# Building a minibinder against the Clostridium phage tail assembly chaperone TAC

The target is the phage tail assembly chaperone protein, TAC, from Clostridium: MNIGKVQEYKIEIGEEILTFRFDFEALCKFEDKYDNSLEIVNEYLQQKKQYSNLIKILSCCCVEKDLTEEELKKAISLDFPTIKLLDVIGYQMLVGSLDLDKKDENKKETKSKKN

The starting binder, an 86-residue minibinder: NNEKIRLIKSEKFFSPDFLLKQAKYDAKELKSLYEIAKKEGSKEAMKNIISFYKEYTKLFLDYAKESGIDVSKLEKIYNKAFKEVQ

A model of the two together, with the target as the first chain:
């Protein structure tokens, strides 16, 4: 069994190149860090509190070090095209790791209402 | 500057199926939002939607290109969508 082989994403934050993936270790960190972890995932997939929930998920997905929500928030400029790309990456990372291929319809409807 | 998040190329971070699905979804979303803004009579919203999608799709295509992916099919999808919202 190839446990932990998931899609990886490289994102430059400040001057560091950091690797993000949603593997079993990230899942465990996420559950330990947030009492309502299942609700956060469900809300994110429903585009509810989308940016806040994206930051919570990403904060648990860095391979090289522990990131805080505050560090991620400070690193993200209010550049909506960049934020949309980050959201696309976060959604793909989560859906790909959880094998939720059949949720494209929900994503499309929710993202349409976003704008 | 040093505090900005920037995406760096990564090998095989997107499947070809995902890229194609995302481009088709983006094109549909652009047209839908543009038509809503047009029906509301907001020329400023129409302009802002086009500007947003031009910047976003450039970032998406650049990220894919830096990862070694041939984006020609994605470019065709986006170019067609932008022609339709003029």
């Amino acid at each position: 069994m190839n446990i932990g082989k998931v899609q990886e994403y490289k994102i430059e934050i400040g001057e560091e190149i950091l690797t993000f993936r949603f593997d079993f270790e990230a899942l465990c960190k996420f559950e330990d860090k947030y009492d309502n972890s299942l609700e956060i995932v469900n809300e994110y997939l429903q585009q509810k509190k989308q940016y806040s929930n994206l930051i919570k998920i990403l904060s648990c997905c860095c391979v090289e070090k522990d990131l805080t929500e505050e560090e991620l928030k400070k690193a993200i400029s209010l550049d909506f095209p960049t934020i949309k790309l980050l959201d696309v990456i976060g959604y793909q990372m989560l859906v790909g790791s959880l094998d939720l291929d059949k949720k494209d319809e929900n994503k499309k409807e929710t993202k349409s209402k976003k704008n | 500057n040093n505090e900005k998040i920037r995406l760096i190329k990564s090998e095989k971070f997107f499947s070809p199926d995902f890229l194609l699905k995302q481009a088709k979804y983006d094109a549909k979303e652009l047209k839908s939002l543009y038509e809503i803004a047009k029906k509301e009579g907001s020329k400023e919203a129409m302009k802002n939607i086009i500007s947003f999608y031009k910047e976003y799709t450039k970032l998406f295509l650049d990220y894919a290109k830096e990862s070694g992916i041939d984006v020609s099919k994605l470019e065709k999808i986006y170019n067609k969508a932008f022609k339709e919202v003029q």

Every structure and every verdict on binding below is computed; none has been measured.

## Tyr63Ala

Tyr63 sits on the binder's second helix, where its ring rests against the target's Ile89. The replacement cuts the side chain back to a single methyl group.

Toward the target, the Tyr63Ala mutant is predicted to be neither a stronger nor a weaker binder than the parent sequence, which stays as it was. Ala63 has no lasting contact with the target. The likely reading is that one contact at Ile89 adds little, since other binder residues, Leu7 and Phe14, also cover that residue.

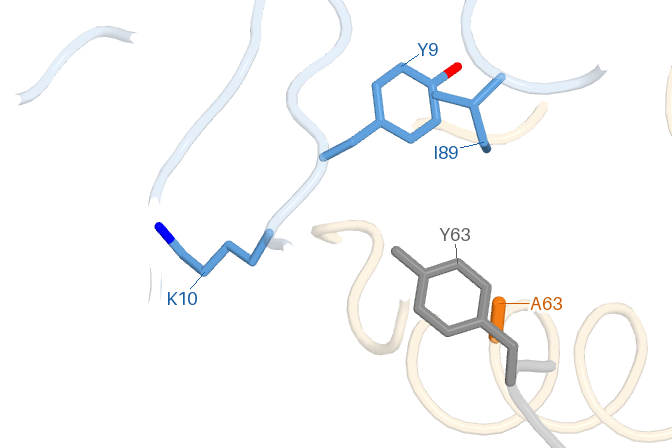
Close-up of Tyr63Ala, with the old side chain in gray, the new one in orange and the target's Tyr9, Lys10 and Ile89 in blue. Each close-up shows one of several predicted models, with close polar atoms joined by dashes; the description keeps to bonds found in a majority of the models.

## Glu3Leu

Glu3 lies in the loop before the binder's first strand. It only grazes the target, near Gly14, Lys74, Ala75 and Ile76. Leucine swaps its negative charge for a greasy side chain.

With Glu3Leu in place, the binder is predicted to match the parent sequence, which is kept. Leu3 now rests on the target's Ala75. Alanine offers only a small surface, so the gain in greasy contact is probably modest.

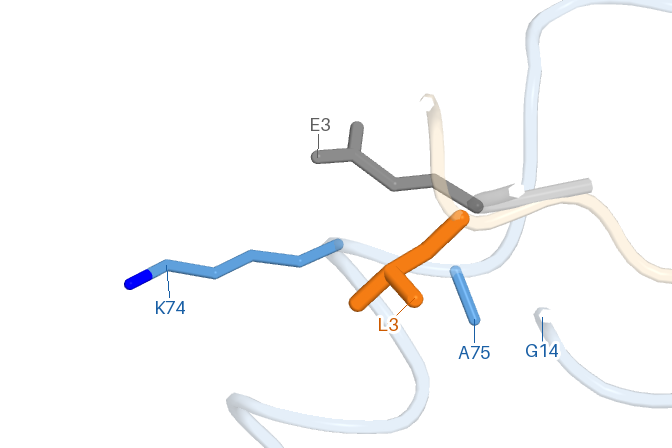
Close-up of Glu3Leu beside the target's Gly14, Lys74 and Ala75.

## Phe13Met

Phe13 is in the loop that follows the first strand. Its backbone hydrogen-bonds to the target's Gln7, and its ring lies against Gln7 and Tyr9. Methionine is also hydrophobic, but flexible and not aromatic.

In the Phe13Met mutant, recognition of the target is predicted to be intact, and the parent sequence does not change. Met13 keeps the backbone hydrogen bond and the contact with Gln7, but loses Tyr9. An aromatic ring therefore doesn't seem essential here.

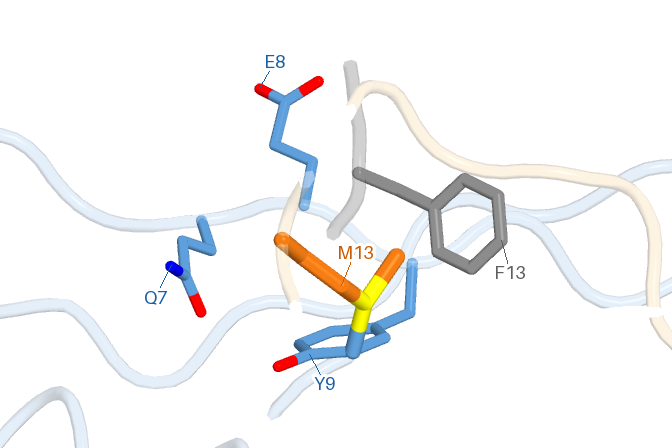
Close-up of Phe13Met beside the target's Gln7, Glu8 and Tyr9.

## Ser10Thr

Ser10 is near the end of the first strand, with only glancing contact with the target's Glu8 and Lys10. Threonine keeps the hydroxyl and adds a methyl group.

Ser10Thr seems to leave affinity intact, as far as the prediction goes, and the parent sequence carries on without it. Thr10 sits more firmly against Glu8 and Tyr9, and Leu7 picks up Leu86 of the target. A single methyl is a small addition, which may be why the extra contact doesn't register.

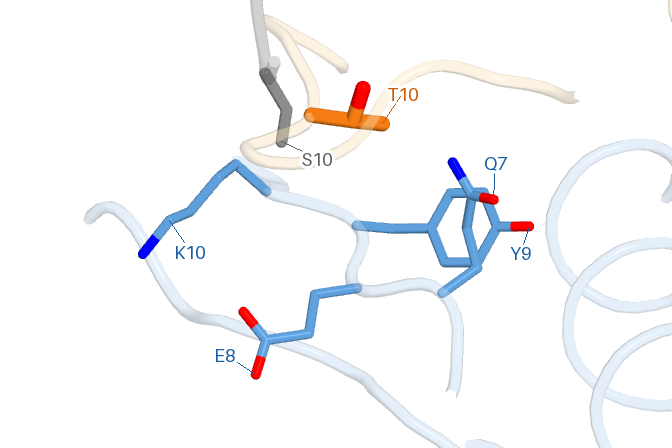
Close-up of Ser10Thr beside the target's Gln7, Glu8, Tyr9 and Lys10.

## Tyr25Glu

Tyr25 is on the binder's first helix, facing a lysine-rich loop of the target. Its side chain hydrogen-bonds to the backbone of Lys108 and lies against Lys108 and Lys111. Glutamate brings a negative charge to this positive neighborhood.

When Tyr25Glu is introduced into the parent sequence, predicted binding to the target is essentially unchanged, and the replacement is not kept. Glu25 makes no lasting contact, so the tyrosine's contacts are lost without a modelled salt bridge in return. Opposite charges nearby may offset part of that loss.

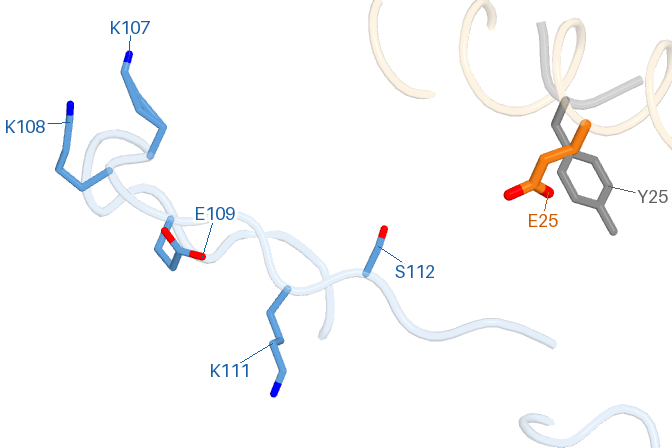
Close-up of Tyr25Glu beside the target's Lys107, Lys108, Glu109, Lys111 and Ser112.

## Tyr25Lys

The same tyrosine, with the same contacts to Lys108 and Lys111, is now replaced by lysine. This puts a positive charge beside a loop that already carries several.

When Tyr25Lys is modelled, the complex with the target is predicted to be unaffected, and the parent sequence stands. Lys25 only brushes the target's Gln47, and the binder's Arg6 loses some of its packing on Glu12. With either charge tolerated at position 25, the tyrosine's contacts appear to contribute little in this parent.

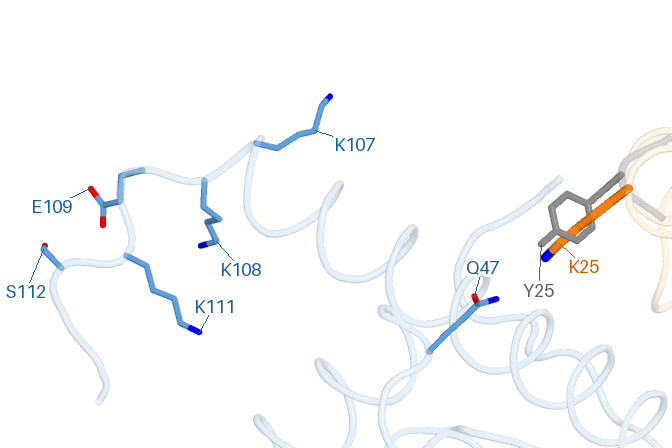
Close-up of Tyr25Lys beside the target's Gln47, Lys107, Lys108, Glu109, Lys111 and Ser112.

## Tyr56Arg

Tyr56 is in the middle of the second helix, where its ring covers the target's Pro81, Lys84, Leu85 and Val88. Arginine is long too, but it carries a positive charge.

Toward the target, the Tyr56Arg mutant is predicted to be a far weaker binder, and it is dropped. The model can't place Arg56 reliably, so no new contacts can be read from it. The probable cause is that a charged group suits a mostly greasy patch poorly, and Lys84 next to it is positive as well.

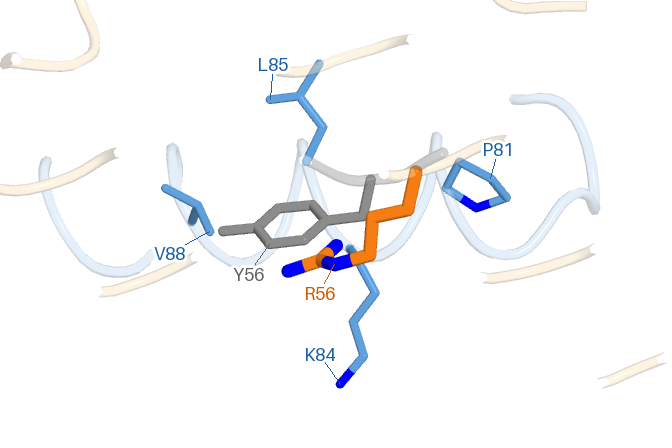
Close-up of Tyr56Arg beside the target's Pro81, Lys84, Leu85 and Val88.

## Lys4Leu

Lys4 is in the loop leading into the first strand. It passes close to the target's Glu12, Ile13, Gly14, Ala75 and Ser77 without settling firmly on any of them. Leucine removes the charge.

With Lys4Leu in place, the binder is predicted to underperform the parent sequence, so lysine stays. The position of Leu4 is too uncertain to interpret in detail. One plausible factor is the loss of a positive charge close to the acidic Glu12.

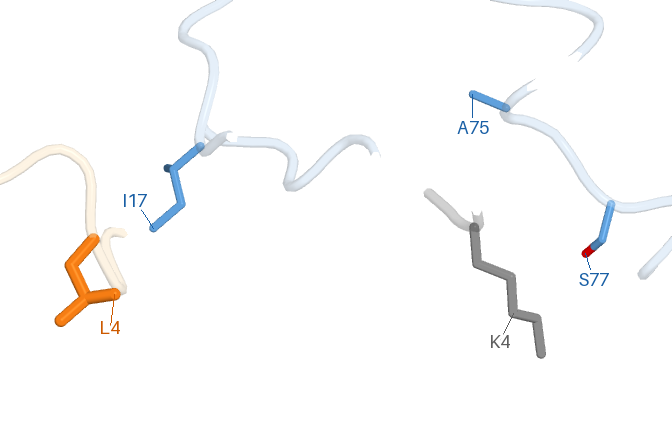
Close-up of Lys4Leu, the mutant laid onto the earlier design's pose, beside the target's Ile17, Ala75 and Ser77.

## Lys12Gly

Lys12 is in the loop just after the first strand and has no lasting contact with the target. Glycine removes the side chain altogether and makes the backbone more flexible.

In the Lys12Gly mutant, recognition of the target is predicted to be better, and Gly12 is carried forward into a new parent sequence. Gly12 itself touches nothing on the target. Its neighbors shift: Leu7 trades Ile11 for Leu86, Lys9 gains packing on Lys10, and Phe14 trades Tyr9 for Gln7. A looser loop may let the strand and Phe14 settle differently, though the contacts alone don't prove it.

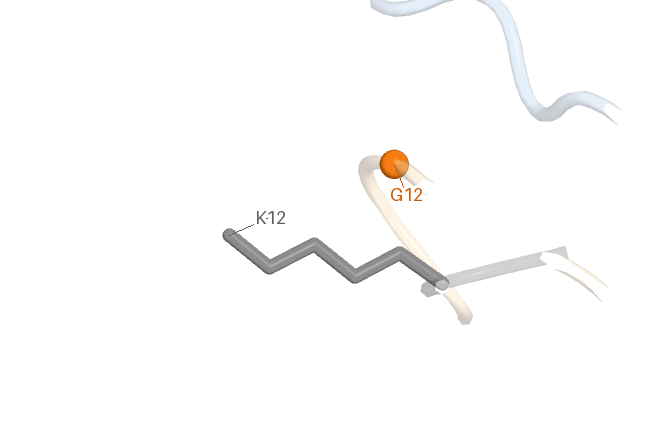
The Lys12Gly site, with the old binder laid onto the new pose; no target residue is close enough to be drawn.

## Phe52Met

Phe52 is near the start of the second helix, its ring against the target's Phe80, Pro81 and Lys84. Methionine stays hydrophobic but gives up the flat aromatic face.

Phe52Met seems to diminish affinity in the prediction, and the Gly12 parent is kept. Met52 holds on to Phe80 only. The binder also shifts in its pose, and Leu7 loses Leu85 and Leu86. The broad ring probably covers this patch better than a slim, flexible chain.

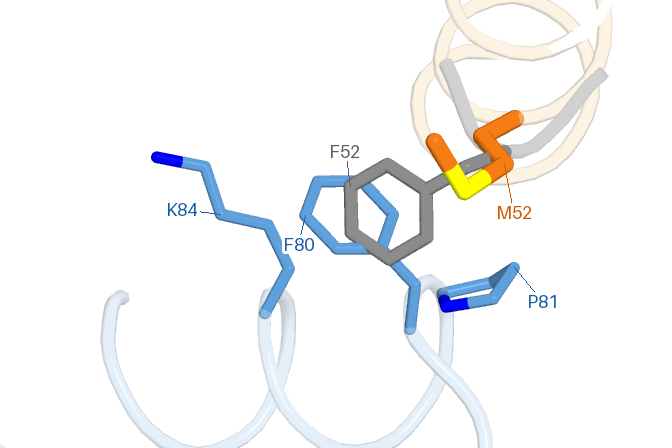
Close-up of Phe52Met beside the target's Phe80, Pro81 and Lys84.

## Tyr25Lys, in the Gly12 parent

In this parent, Tyr25 on the first helix has no lasting contact with the target. The lysine replacement is made again in this new setting.

When Tyr25Lys is introduced into the parent sequence, binding to the target is predicted to be weakened, and tyrosine remains. Lys25 again only grazes Gln47, while Leu7 loses Leu86. Added positive charge near the target's lysines is a reasonable suspect, but the same replacement was neutral before, so its effect depends on the rest of the binder.

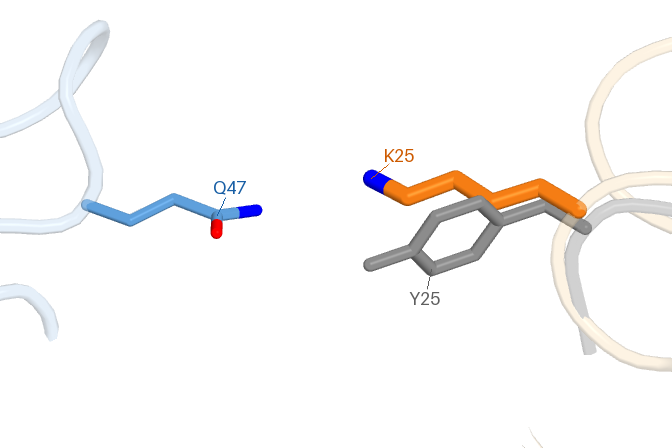
Close-up of Tyr25Lys in the Gly12 parent, beside the target's Gln47.

## Lys4Leu, in the Gly12 parent

Here the backbone of Lys4 pairs with the backbone of the target's Gly14. Leucine is tried at this position once more.

When Lys4Leu is modelled, the complex with the target is predicted to be strongly destabilized, and lysine stays. The pairing with Gly14 disappears, Leu4 only skims Glu12, and the pose shifts. Lys9 also loses its backbone pairing with the target's Lys10. As before, losing a positive charge near Glu12 may contribute.

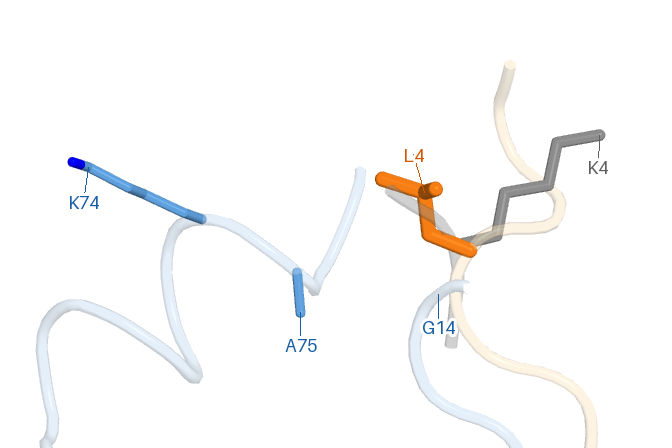
Close-up of Lys4Leu in the Gly12 parent, beside the target's Gly14, Lys74 and Ala75.

## Leu7Val

Leu7 is in the middle of the first strand, pointing into a greasy patch made by the target's Leu85, Leu86 and Ile89. Valine is one carbon smaller and branches next to the backbone.

Toward the target, the Leu7Val mutant is predicted to be a far stronger binder, and Val7 joins Gly12 in the new parent sequence. Val7 touches the same three residues, so the list of contacts doesn't explain the size of the gain. Valine's general preference for strands may help hold this segment in shape.

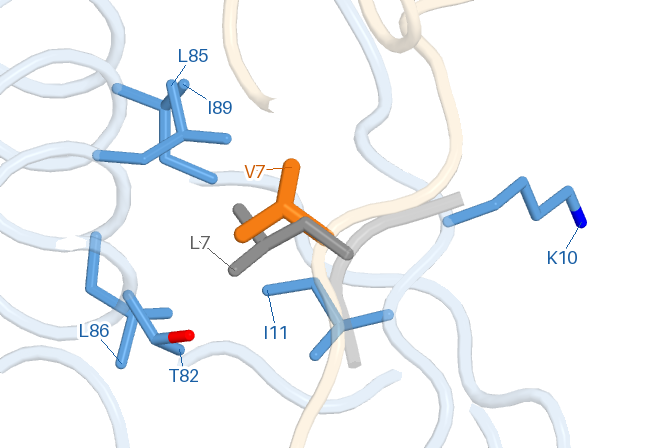
Close-up of Leu7Val beside the target's Lys10, Ile11, Thr82, Leu85, Leu86 and Ile89.

## Ile5Lys

Ile5 is at the start of the first strand, buried among the target's Ile11, Ile13, Ala75, Ile76 and Leu86. Lysine puts a charge there.

With Ile5Lys in place, the binder is predicted to underperform the parent sequence by a wide margin, and isoleucine stays. Lys5 finds no lasting contact, the pose shifts, and Arg6 loses both its backbone pairing and its salt bridge with Glu12. A charged side chain is probably costly to bury in such a greasy pocket.

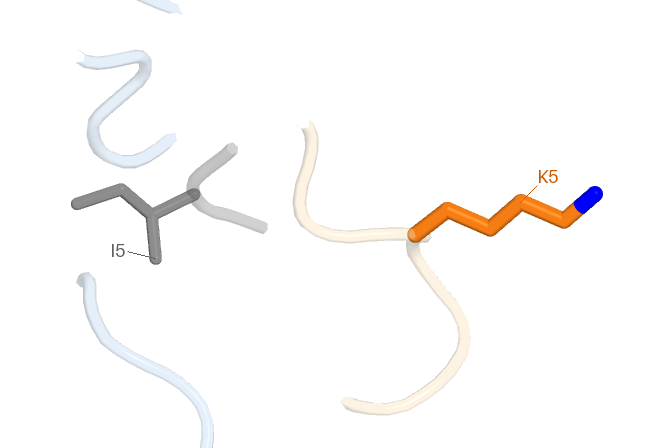
The Ile5Lys site, with the old binder laid onto the new pose; no target residue is close enough to be drawn.

## Glu29Gln

Glu29, on the first helix, forms a salt bridge with the target's Lys84. Glutamine has nearly the same size and shape but no charge.

In the Glu29Gln mutant, recognition of the target is predicted to be much poorer, and glutamate is kept. Gln29 makes no lasting contact with the target. Because the two side chains are so alike in size, the missing negative charge is the likeliest reason.

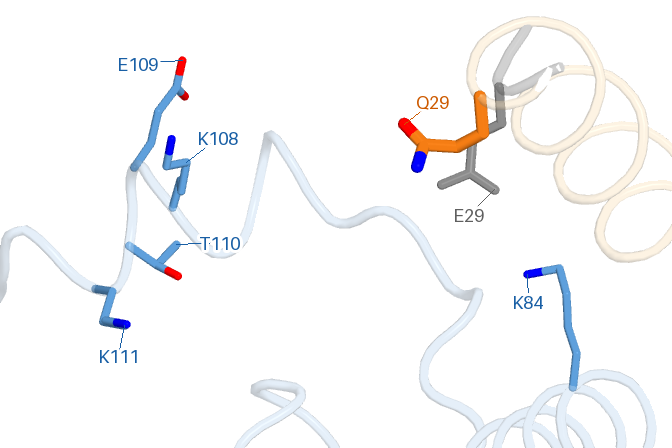
Close-up of Glu29Gln beside the target's Lys84, Lys108, Glu109, Thr110 and Lys111.

## Glu11Asn

Glu11 is at the end of the first strand. Its backbone pairs with the target's Glu8 and its side chain lies on Lys10, although its charge is also close to that of Glu8. Asparagine is shorter and neutral.

Glu11Asn seems to diminish affinity greatly in the prediction, and it is not carried forward. Asn11 loses the pairing and barely meets Lys10. The pose shifts, and Ile5 lets go of Ile11 and Ile13. Relieving the repulsion with Glu8 evidently doesn't make up for this in the model; losing the attraction to Lys10 may be part of the cost.

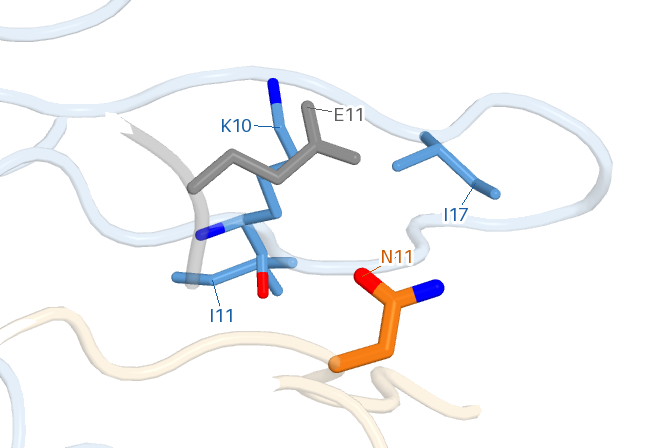
Close-up of Glu11Asn, with the old binder laid onto the new pose, beside the target's Lys10, Ile11 and Ile17.

## Glu3Met

Glu3, in the leading loop, still makes only passing contact with the target, at Lys74 and Ala75. Methionine is a flexible, uncharged replacement.

When Glu3Met is introduced into the parent sequence, binding to the target is predicted to be much weaker, and glutamate stays. Met3 does rest on Ala75, just as Leu3 did in the starting design without harm. The contacts therefore don't explain the drop.

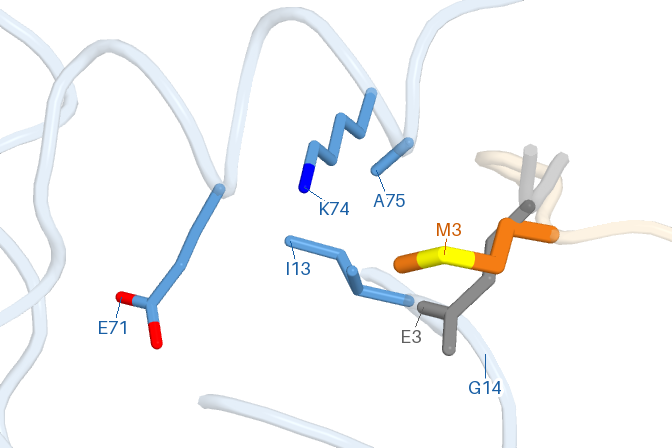
Close-up of Glu3Met beside the target's Ile13, Gly14, Glu71, Lys74 and Ala75.

## Glu29Asn

Glu29 and its salt bridge with the target's Lys84 are tested again, now with asparagine, which is both shorter and neutral.

When Glu29Asn is modelled, the complex with the target is predicted to be destabilized, and the parent sequence stands. Asn29 has no lasting contact, while Tyr25 reaches Lys114 and Asn115 instead. As with glutamine, the loss of negative charge opposite Lys84 is the probable cause.

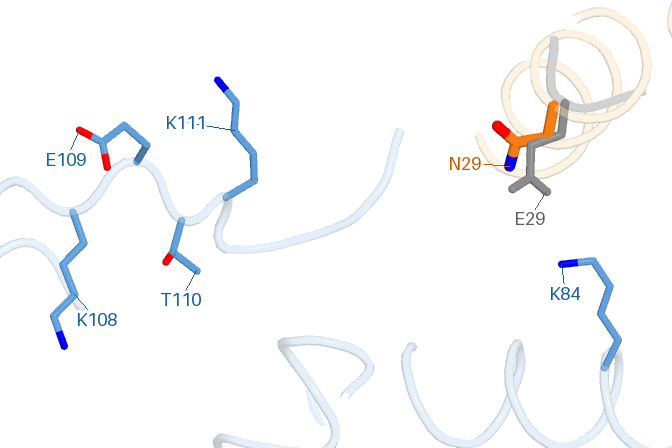
Close-up of Glu29Asn beside the target's Lys84, Lys108, Glu109, Thr110 and Lys111.

## The final design

The best design carries two replacements, Lys12Gly + Leu7Val, and is predicted to bind far better than the starting one: NNEKIRVIKSEGFFSPDFLLKQAKYDAKELKSLYEIAKKEGSKEAMKNIISFYKEYTKLFLDYAKESGIDVSKLEKIYNKAFKEVQ

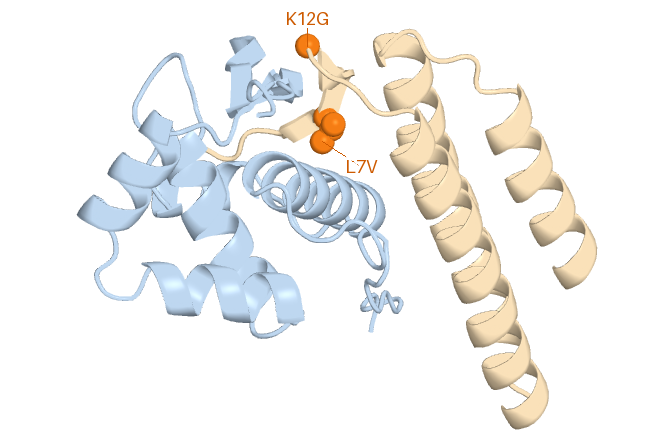
The whole final complex, with the target in pale blue, the binder in pale orange and the side chains that differ from the start as orange spheres.

## What this target wants from a binder

The predictions favor a first strand that pairs with the target's own edge strand and points greasy side chains inward. Position 5 should stay hydrophobic, against Ile11, Ile13, Ala75, Ile76 and Leu86; lysine fails there. Position 7 favors valine over leucine. At position 11, glutamate is much preferred to asparagine, and at position 4 lysine beat leucine in both parents tried.

On the second helix, aromatic residues do the work: Phe52 over Phe80, Pro81 and Lys84, and Tyr56 over Pro81, Lys84 and Leu85. Methionine is a poorer fit at 52, and arginine a much poorer one at 56. On the first helix, a negative charge at position 29 answers Lys84, and neither neutral stand-in replaces it.

Other positions are more forgiving, at least in the starting design, where changes at 10, 13 and 63 made no clear difference. Positions 3 and 25 call for caution: replacements there were neutral at first, but lysine at 25 and methionine at 3 scored worse in later parents. Glycine at 12 helps without touching the target, a reminder that a loop can matter through its neighbors. Above all, avoid placing positive charge in the greasy groove or stripping negative charge from opposite Lys84.